The target is a DUF4926 domain-containing protein from Microcystis: MQTVQLFQQVKLCGDVPDTIFKKGDQGTIVEYLPPNEQQSEAGYLLEMFDNNETLDVIAVPISWITSIN

The starting antibody Fv, numbered sequentially along each chain: VH: EVQLQQSGAELVKPGASVKLSCTASGFSIKKSLIHWVKQRPEQGLEWIGRIDPGDGETKYDPKFQGKATITADTSSNAAYLQLSSLTSEDTAVYFCARRRYTASYWGQGTLVTVSS VL: DIVLTQSPASLAVSLGQRATISCRASESVFLIILDSLHWYQQKPGQPPKLLIYRASKLASGIPTRFSGSGSRTDFTLTINPVEADDVATYYCQQSNLDYYAFGGGTKLEIK

Backbone model:
């Protein structure tokens, strides 16, 4: 599968180390991170929100996110 | 506008305890990890630990287990570092810090001097 | 535990020349999908200030004469050209799942 749509909302499948973000927290995809020599799985930069305020931007592998039901 | 304001310098005796404060303005501390860093005179930076103020979860460098206790109070928008059983090795400046993706914010540091 | 070894411990550089500071990690600092190695500047009497994050990204408000490179265990901070305002101590720092570590620092002076 090629890159998913930028600005798609997703949720975390688990807690993200070294962040305040937990399983189920939602974010918006703002950048695709291609695989490289050290990491075969592609990733995303996610913009994480609380209400209308941006909390942080985090990088996660694609397998760490899922669709919002 | 984001600031971390630290409590004032402390002069304490060996064997005592001290509790340092770090009060946030311009953001809610429950929205980020808060770190504590030690710097002895003329020496480098040592990470002590950090807290997630939202749920109170802490992590520490093993060297500070039993020495340091990090807490937070979201109603006061503050984090705290308690140091116990003080010795001369604890004489240092102690910083609190907030880390964001592209930026970091540090308090000005609190000098703790342990002298007999 | 990851140990960060910086070299040199001190460095004297003429104005306008290039300064190069190295940081070597005892094991890879590549966490998740990004290198978790950062660079800080600290001037006397001040808290540290973030210069470079994720090995090579310039932090907000930092001049482009600062740059970072490297991956996994070997990282470099470059200052080119060196200006008088750059007199400071520079630290590399890594973050991982359980704890953070700082390098021992490199003191930069103008000769």
């Amino acid at each position: 599968m090629q890159t998913v749509q930028l600005f798609q909302q997703v949720k975390l499948c688990g807690d993200v180390p070294d962040t305040i973000f937990k399983k189920g927290d939602q974010g918006t995809i703002v950048e695709y991170l291609p695989p490289n020599e050290q990491q075969s799985e592609a990733g995303y930069l996610l913009e994480m929100f609380d209400n209308n305020e941006t909390l942080d931007v985090i990088a996660v592998p694609i397998s760490w996110i899922t669709s919002i039901n | 506008e984001v600031q971390l304001q630290q409590s004032g310098a402390e002069l304490v005796k060996p064997g005592a305890s001290v509790k340092l404060s770090c009060t946030a303005s311009g953001f809610s501390i429950k929205k980020s990890l808060i770190h504590w860093v030690k710097q002895r005179p003329e020496q480098g930076l040592e990470w002590i630990g950090r807290i997630d103020p939202g749920d109170g979860e802490t992590k520490y460098d093993p060297k500070f287990q039993g020495k340091a206790t990090i807490t937070a109070d979201t109603s006061s928008n503050a984090a705290y570092l308690q140091l116990s059983s003080l010795t001369s090795e604890d004489t240092a400046v102690y910083f609190c810090a907030r880390r964001r993706y592209t930026a970091s914010y540090w308090g000005q540091g609190t000098l703790v001097t342990v002298s007999s | 535990d990851i140990v960060l070894t910086q070299s040199p411990a001190s460095l004297a550089v003429s104005l306008g020349q290039r300064a190069t500071i190295s940081c070597r990690a005892s094991e890879s600092v590549f966490l998740i999908i990004l290198d978790s190695l950062h660079w800080y500047q600290q001037k006397p009497g001040q808290p540290p200030k973030l210069l470079i994050y994720r090995a090579s990204k310039l932090a907000s408000g930092i001049p482009t004469r600062f740059s970072g490179s490297g991956s996994r265990t070997d990282f470099t901070l470059t200052i080119n050209p060196v200006e008088a305002d750059d007199v400071a101590t520079y630290y590399c720092q890594q973050s991982n799942l359980d704890y953070y570590a700082f390098g021992g620092g490199t003191k930069l002076e103008i000769k």

All structures and binding effects here are computed, and none has been checked by experiment.

## VL Ile33→Leu

This mutant ranks about level with the parent (the best design so far, here the starting Fv) and is not kept. Both isomers lie against target Leu33, Gln39 and Gly43. Leucine gives up target Ala59 and Val60 and reaches Ala42, while neighboring VL Ile32 picks up the two it left. The hydrophobic contact seems to be redistributed rather than increased.

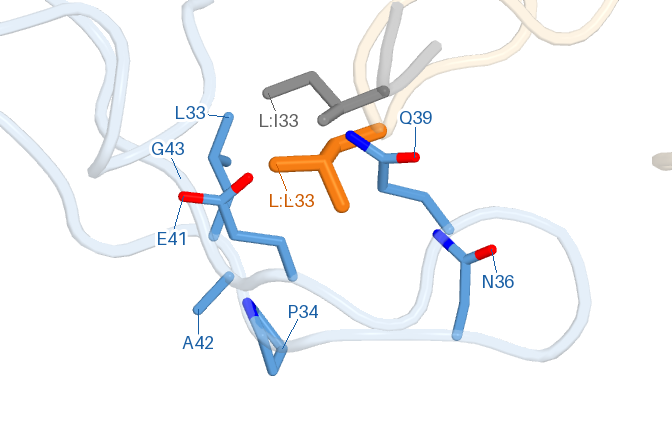
VL Ile33→Leu near target Leu33, Gln39, Ala42 and Gly43, with the old side chain gray, the new one orange and target residues blue. These views use one predicted model apiece and draw its polar contacts as dashes; the description keeps to bonds found in a majority of the models.

## VH Ser32→Gly/Tyr101→Phe and VL Leu97→Ile/Tyr100→Lys

Together these are predicted to improve binding, and the mutant becomes the parent. In CDR-L3, Tyr100 stacked against target Asp18 and hydrogen-bonded to it; lysine forms a salt bridge instead. That charge pairing is a plausible source of the gain, though it is not isolated.

The other contacts hold steady. VH Gly32 only grazes target Ile20, VL Ile97 stays on target Pro17, and VH Phe101 still covers target Leu45 and Val57, keeping the backbone hydrogen bond to Asp56.

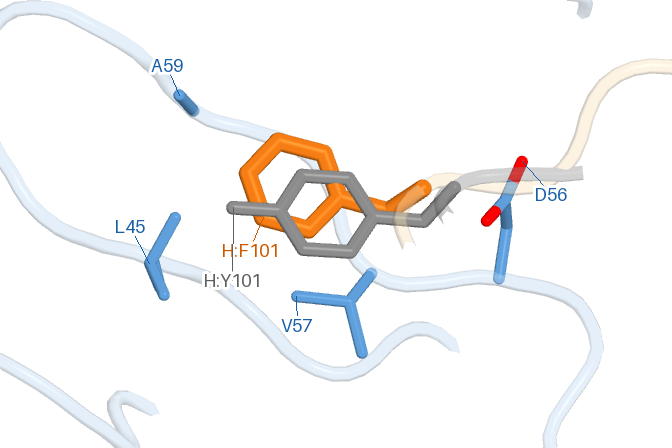
VH Tyr101→Phe beside target Leu45, Asp56 and Val57.

## VL Ile97→Leu

Restoring leucine leaves predicted binding essentially unchanged, so isoleucine stays. Either rests on target Pro17, which suggests that branching matters little here and that this position contributed little to the previous gain.

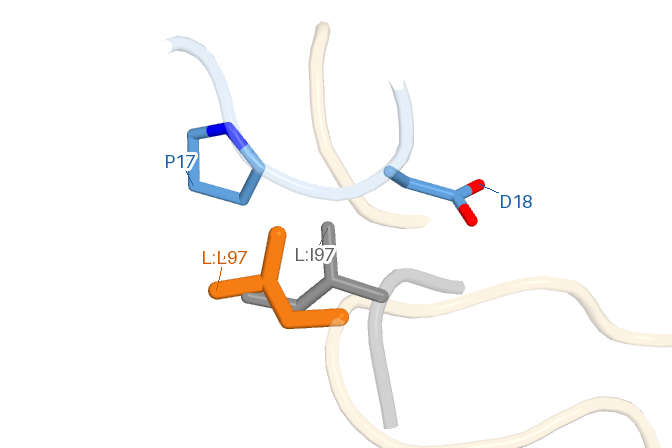
VL Ile97→Leu next to target Pro17 and Asp18.

## VH Lys30→Arg/Phe101→Tyr and VL Ile33→Leu

The combination ranks better, and all three are carried forward. VL Leu33 trades target Ala59, Val60 and Pro61 for Leu33, Gln39 and Ala42. Around it in CDR-L1, Ile32 takes over target Ala59 and Leu34 gains target Leu33.

VH Arg30, like lysine, only brushes target Ile20. VH Tyr101 keeps target Asp56 and Val57 but loses Leu45, and VH Arg100 loses its hydrogen bond to the target Leu55 backbone. With contacts both gained and lost, and the leucine neutral when tried alone, the cause is unclear.

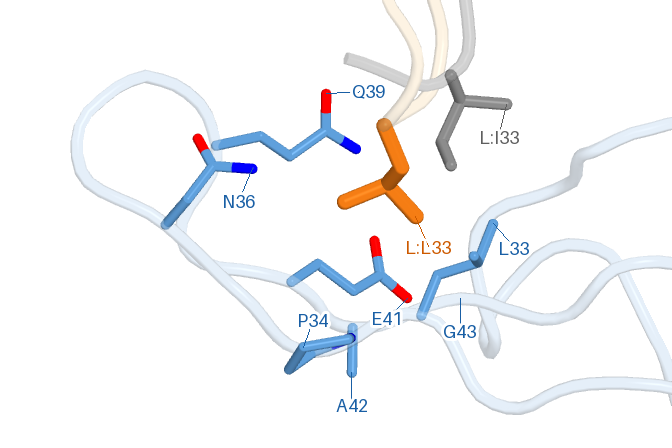
VL Ile33→Leu among target Leu33, Gln39, Ala42 and Gly43.

## VH Gly32→Val/Asp52→Leu and VL Phe30→Ser

This mutant ranks far worse, with no reliable docking arrangement. In the parent, VH Asp52 touches target Ile20 and pairs with Lys22, a salt bridge leucine cannot make. Serine removes the VL ring lying against target Asn36 and Gln38, and valine adds bulk where there was only glycine. Any of these could contribute.

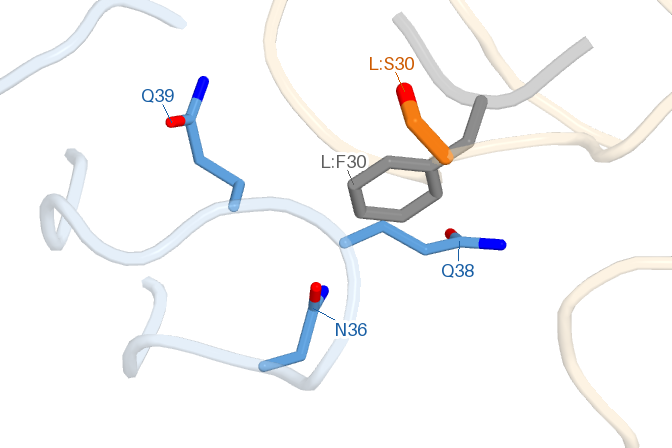
VL Phe30→Ser by target Asn36, Gln38 and Gln39.

## VH Asp52→Glu/Asp55→Glu/Arg100→Gln and VL Ile97→Met

These substitutions are predicted to impair binding. Both CDR-H2 glutamates still pair with target Lys22, and VH Gln100 hydrogen-bonds to the target Thr54 backbone, where arginine made only glancing contact. However, VH Leu33 loses target Thr19 and Ile20, and VL Met97 keeps target Pro17 but loses Asp18. The longer acids may preserve the charge pairing at the expense of nearby packing.

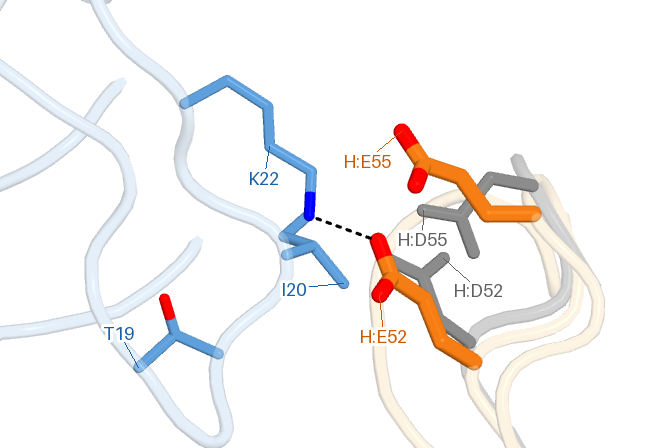
VH Asp52→Glu/Asp55→Glu with target Thr19, Ile20 and Lys22.

## VH Leu33→Ser

This substitution alone ranks far worse and leaves the binding mode uncertain. In CDR-H1, Leu33 sits against target Asp18, Thr19 and Ile20. Small, polar serine probably cannot cover that stretch of loop, which points to the leucine as an anchor.

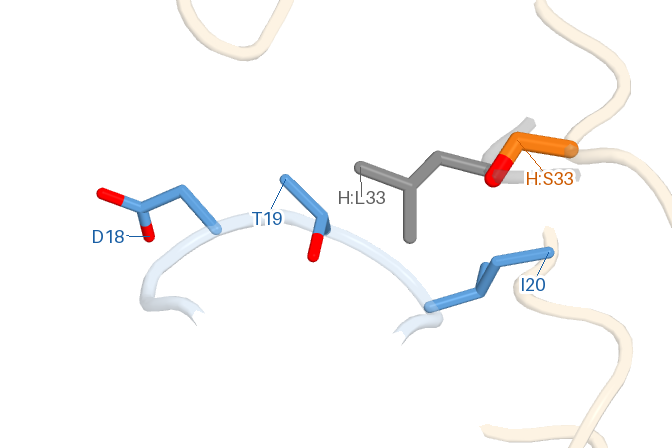
VH Leu33→Ser facing target Asp18, Thr19 and Ile20.

## VH Lys31→Val/Arg100→Ser and VL Phe30→Thr/Ile97→Asn

Predicted binding is impaired. VH Val31 still touches target Leu55 but lacks lysine's salt bridge to Asp50, while VH position 100 remains marginal. VL Thr30 loses the ring's contacts with target Asn36 and Gln38, and VL Ser28 no longer hydrogen-bonds to that glutamine. VL Asn97 leaves target Pro17, and VL Asp98 ends up near the like-charged target Asp18. VH Tyr101 regains target Leu45, apparently too little to offset these scattered losses.

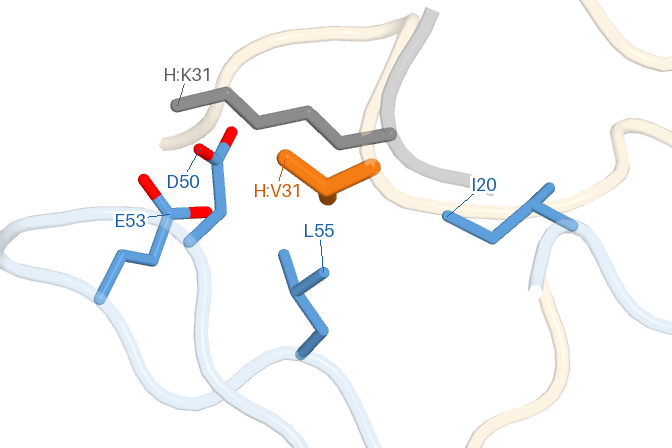
VH Lys31→Val near target Asp50, Glu53 and Leu55.

## VH Thr102→Asp

The mutant ranks better and becomes the new parent. Neither side chain at this CDR-H3 position contacts the target steadily, and elsewhere VL Leu34 loses target Ala59. The contacts do not explain the gain; an effect on loop conformation is only a guess.

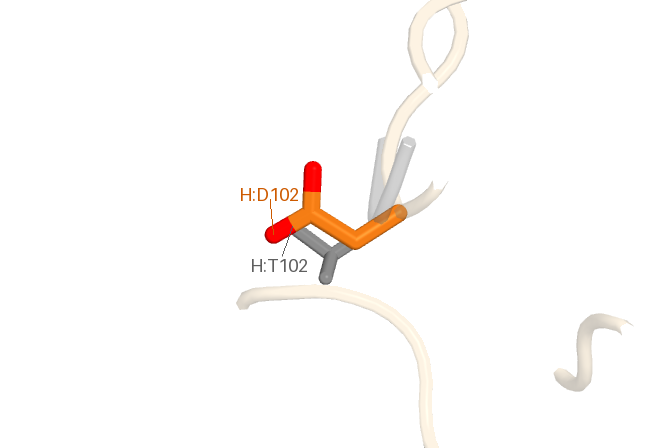
VH Thr102→Asp, with no target residue close enough to draw.

## VH Gly32→Pro/Arg50→Tyr/Asp52→Glu/Tyr101→Trp

This set is predicted to impair binding severely. VH Tyr50 replaces a salt bridge to target Asp18 with packing and a hydrogen bond, although VH Lys59 now pairs with that aspartate. VH Trp101 reaches target Thr54 but loses the backbone hydrogen bond to Asp56, and VH Arg100 loses its own bond to the target Thr54 backbone.

VH Pro32 and Glu52 keep their predecessors' contacts, while VL Leu33 and Leu34 lose some packing. The bulky indole or rigid proline may be shifting the loops, but neither is isolated.

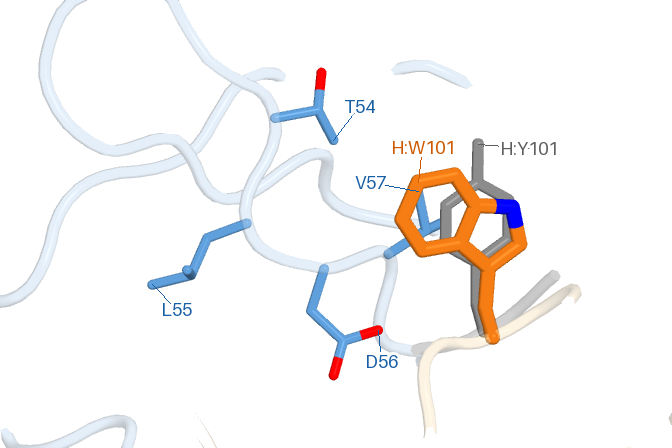
VH Tyr101→Trp alongside target Thr54, Asp56 and Val57.

## VH Arg30→His/Gly32→Ser and VL Lys100→Gln

The result ranks worse than the parent. Both VH positions still just skim target Ile20. The clearer change is in VL, where neutral Gln100 has no steady contact in place of the salt bridge to target Asp18, and Ile97 also loses that aspartate. This fits a preference for positive charge there, though the VH substitutions may share the cost.

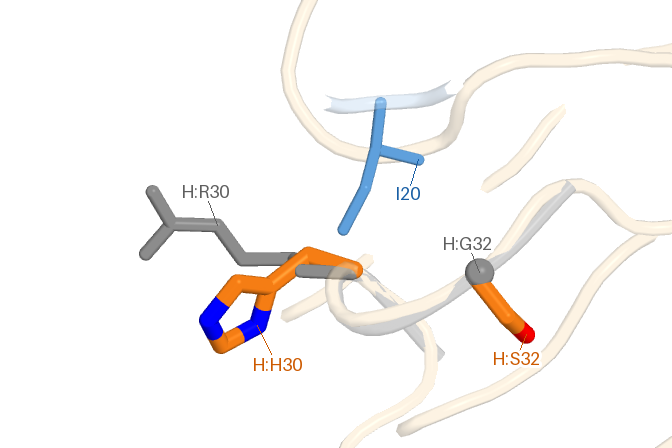
VH Arg30→His/Gly32→Ser close to target Ile20.

## VH Lys31→Phe

Phenylalanine here is predicted to impair binding. It lies against target Asp50 and Leu55 as lysine did, but cannot form the salt bridge. VH Arg100 also loses its bond to the target Thr54 backbone, while VL Ile32 gains target Trp64. As with valine earlier, hydrophobic contact seems a poor replacement for the charge.

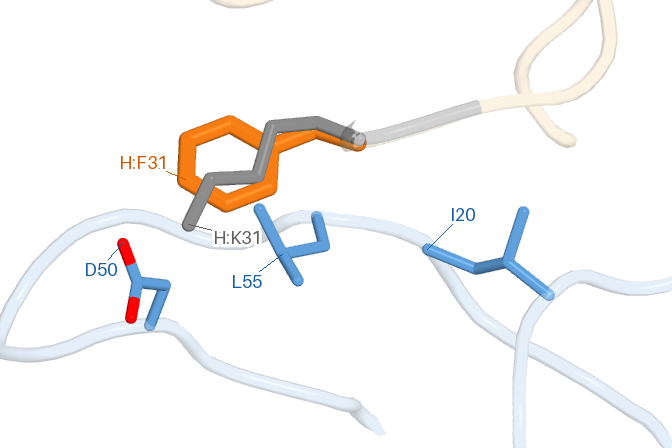
VH Lys31→Phe against target Asp50 and Leu55.

## VH Leu33→Asp and VL Leu33→Tyr/Ile97→Val

This mutant ranks far worse, and no dependable complex emerges. VH Asp33 swaps a hydrophobic side chain for a negative charge next to target Asp18, which could be enough given the serine result. Tyrosine may also crowd the VL site at target Ala42 and Gly43, and valine shortens the side chain on target Pro17.

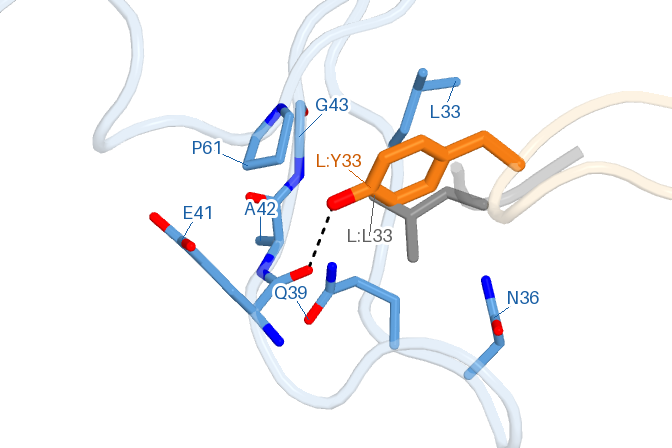
VL Leu33→Tyr near target Leu33, Gln39, Ala42 and Gly43.

## VL Asp35→Glu

The ranking hardly moves, and the parent stays. Neither acid has a lasting target contact. VL Leu33 gains target Pro35 and VL Leu34 regains target Ala59, without an evident benefit.

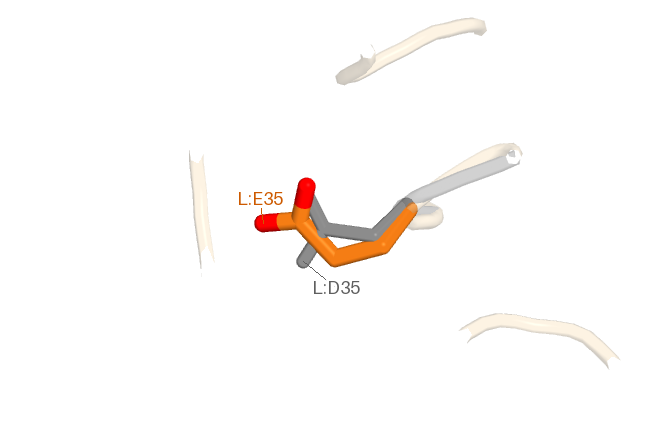
VL Asp35→Glu, with no target residue near enough to show.

## VH Leu33→Thr

A large loss of binding is predicted. Threonine only grazes target Ile20, whereas leucine covers Asp18 through Ile20, and VL Leu34 regaining target Ala59 does not compensate. Serine, aspartate and threonine are all shorter and more polar than leucine, so reach and hydrophobicity may both matter.

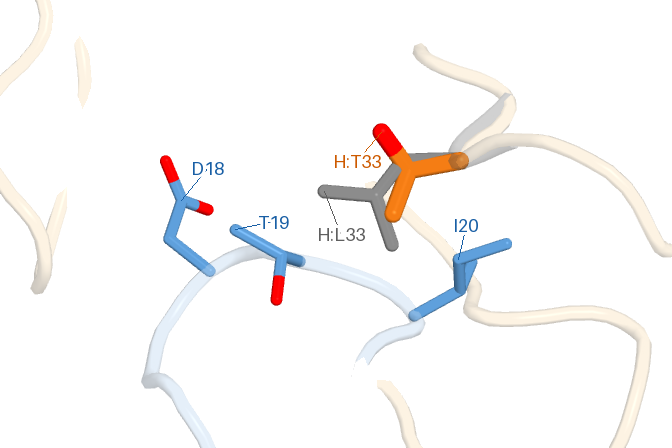
VH Leu33→Thr opposite target Asp18, Thr19 and Ile20.

## VH Ala103→Asp

This mutant ranks about the same and is not kept. Neither residue contacts the target steadily. Since aspartate helped at neighboring VH position 102, that benefit looks specific to the position rather than a general reward for negative charge.

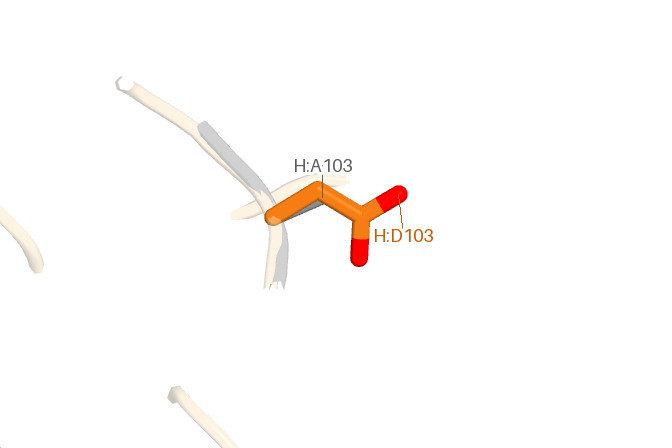
VH Ala103→Asp, with no target residue within drawing range.

## What the predictions favor

The best design ranks far better than the start and has a confidently modeled interface. It carries VH Lys30→Arg/Ser32→Gly/Thr102→Asp and VL Ile33→Leu/Leu97→Ile/Tyr100→Lys.

Its sequence is: VH: EVQLQQSGAELVKPGASVKLSCTASGFSIRKGLIHWVKQRPEQGLEWIGRIDPGDGETKYDPKFQGKATITADTSSNAAYLQLSSLTSEDTAVYFCARRRYDASYWGQGTLVTVSS VL: DIVLTQSPASLAVSLGQRATISCRASESVFLILLDSLHWYQQKPGQPPKLLIYRASKLASGIPTRFSGSGSRTDFTLTINPVEADDVATYYCQQSNIDYKAFGGGTKLEIK

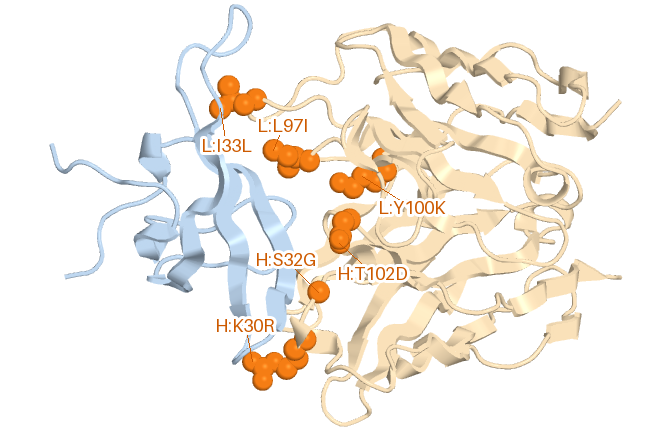
The final complex, with the target pale blue, the binder pale orange and side chains that differ from the start as orange spheres.

The predictions most clearly favor leucine at VH 33, covering target Asp18 to Ile20, with complementary charges around it. VH Lys31 pairs with target Asp50, VH Arg50 and VL Lys100 with target Asp18, and VH Asp52 and Asp55 with target Lys22. Of these charges, only VH Lys31 is tested alone.

Toward the target's strands, tyrosine or phenylalanine at VH 101 covers target Val57 and keeps a backbone hydrogen bond to Asp56. CDR-L1 supplies an aromatic ring at VL 30 for target Asn36 and Gln38, and aliphatic side chains at VL 32 to 34 for target Leu33, Ala42 and Ala59 to Pro61. Leucine or isoleucine suits VL 33 and 97, and aspartate is favored at VH 102 for reasons unknown.

Avoid small polar residues at VH 33 and hydrophobic replacements for VH Lys31. Longer CDR-H2 acids, tryptophan at VH 101 and removal of the VL Phe30 ring also look unfavorable, though that evidence comes only from combined substitutions.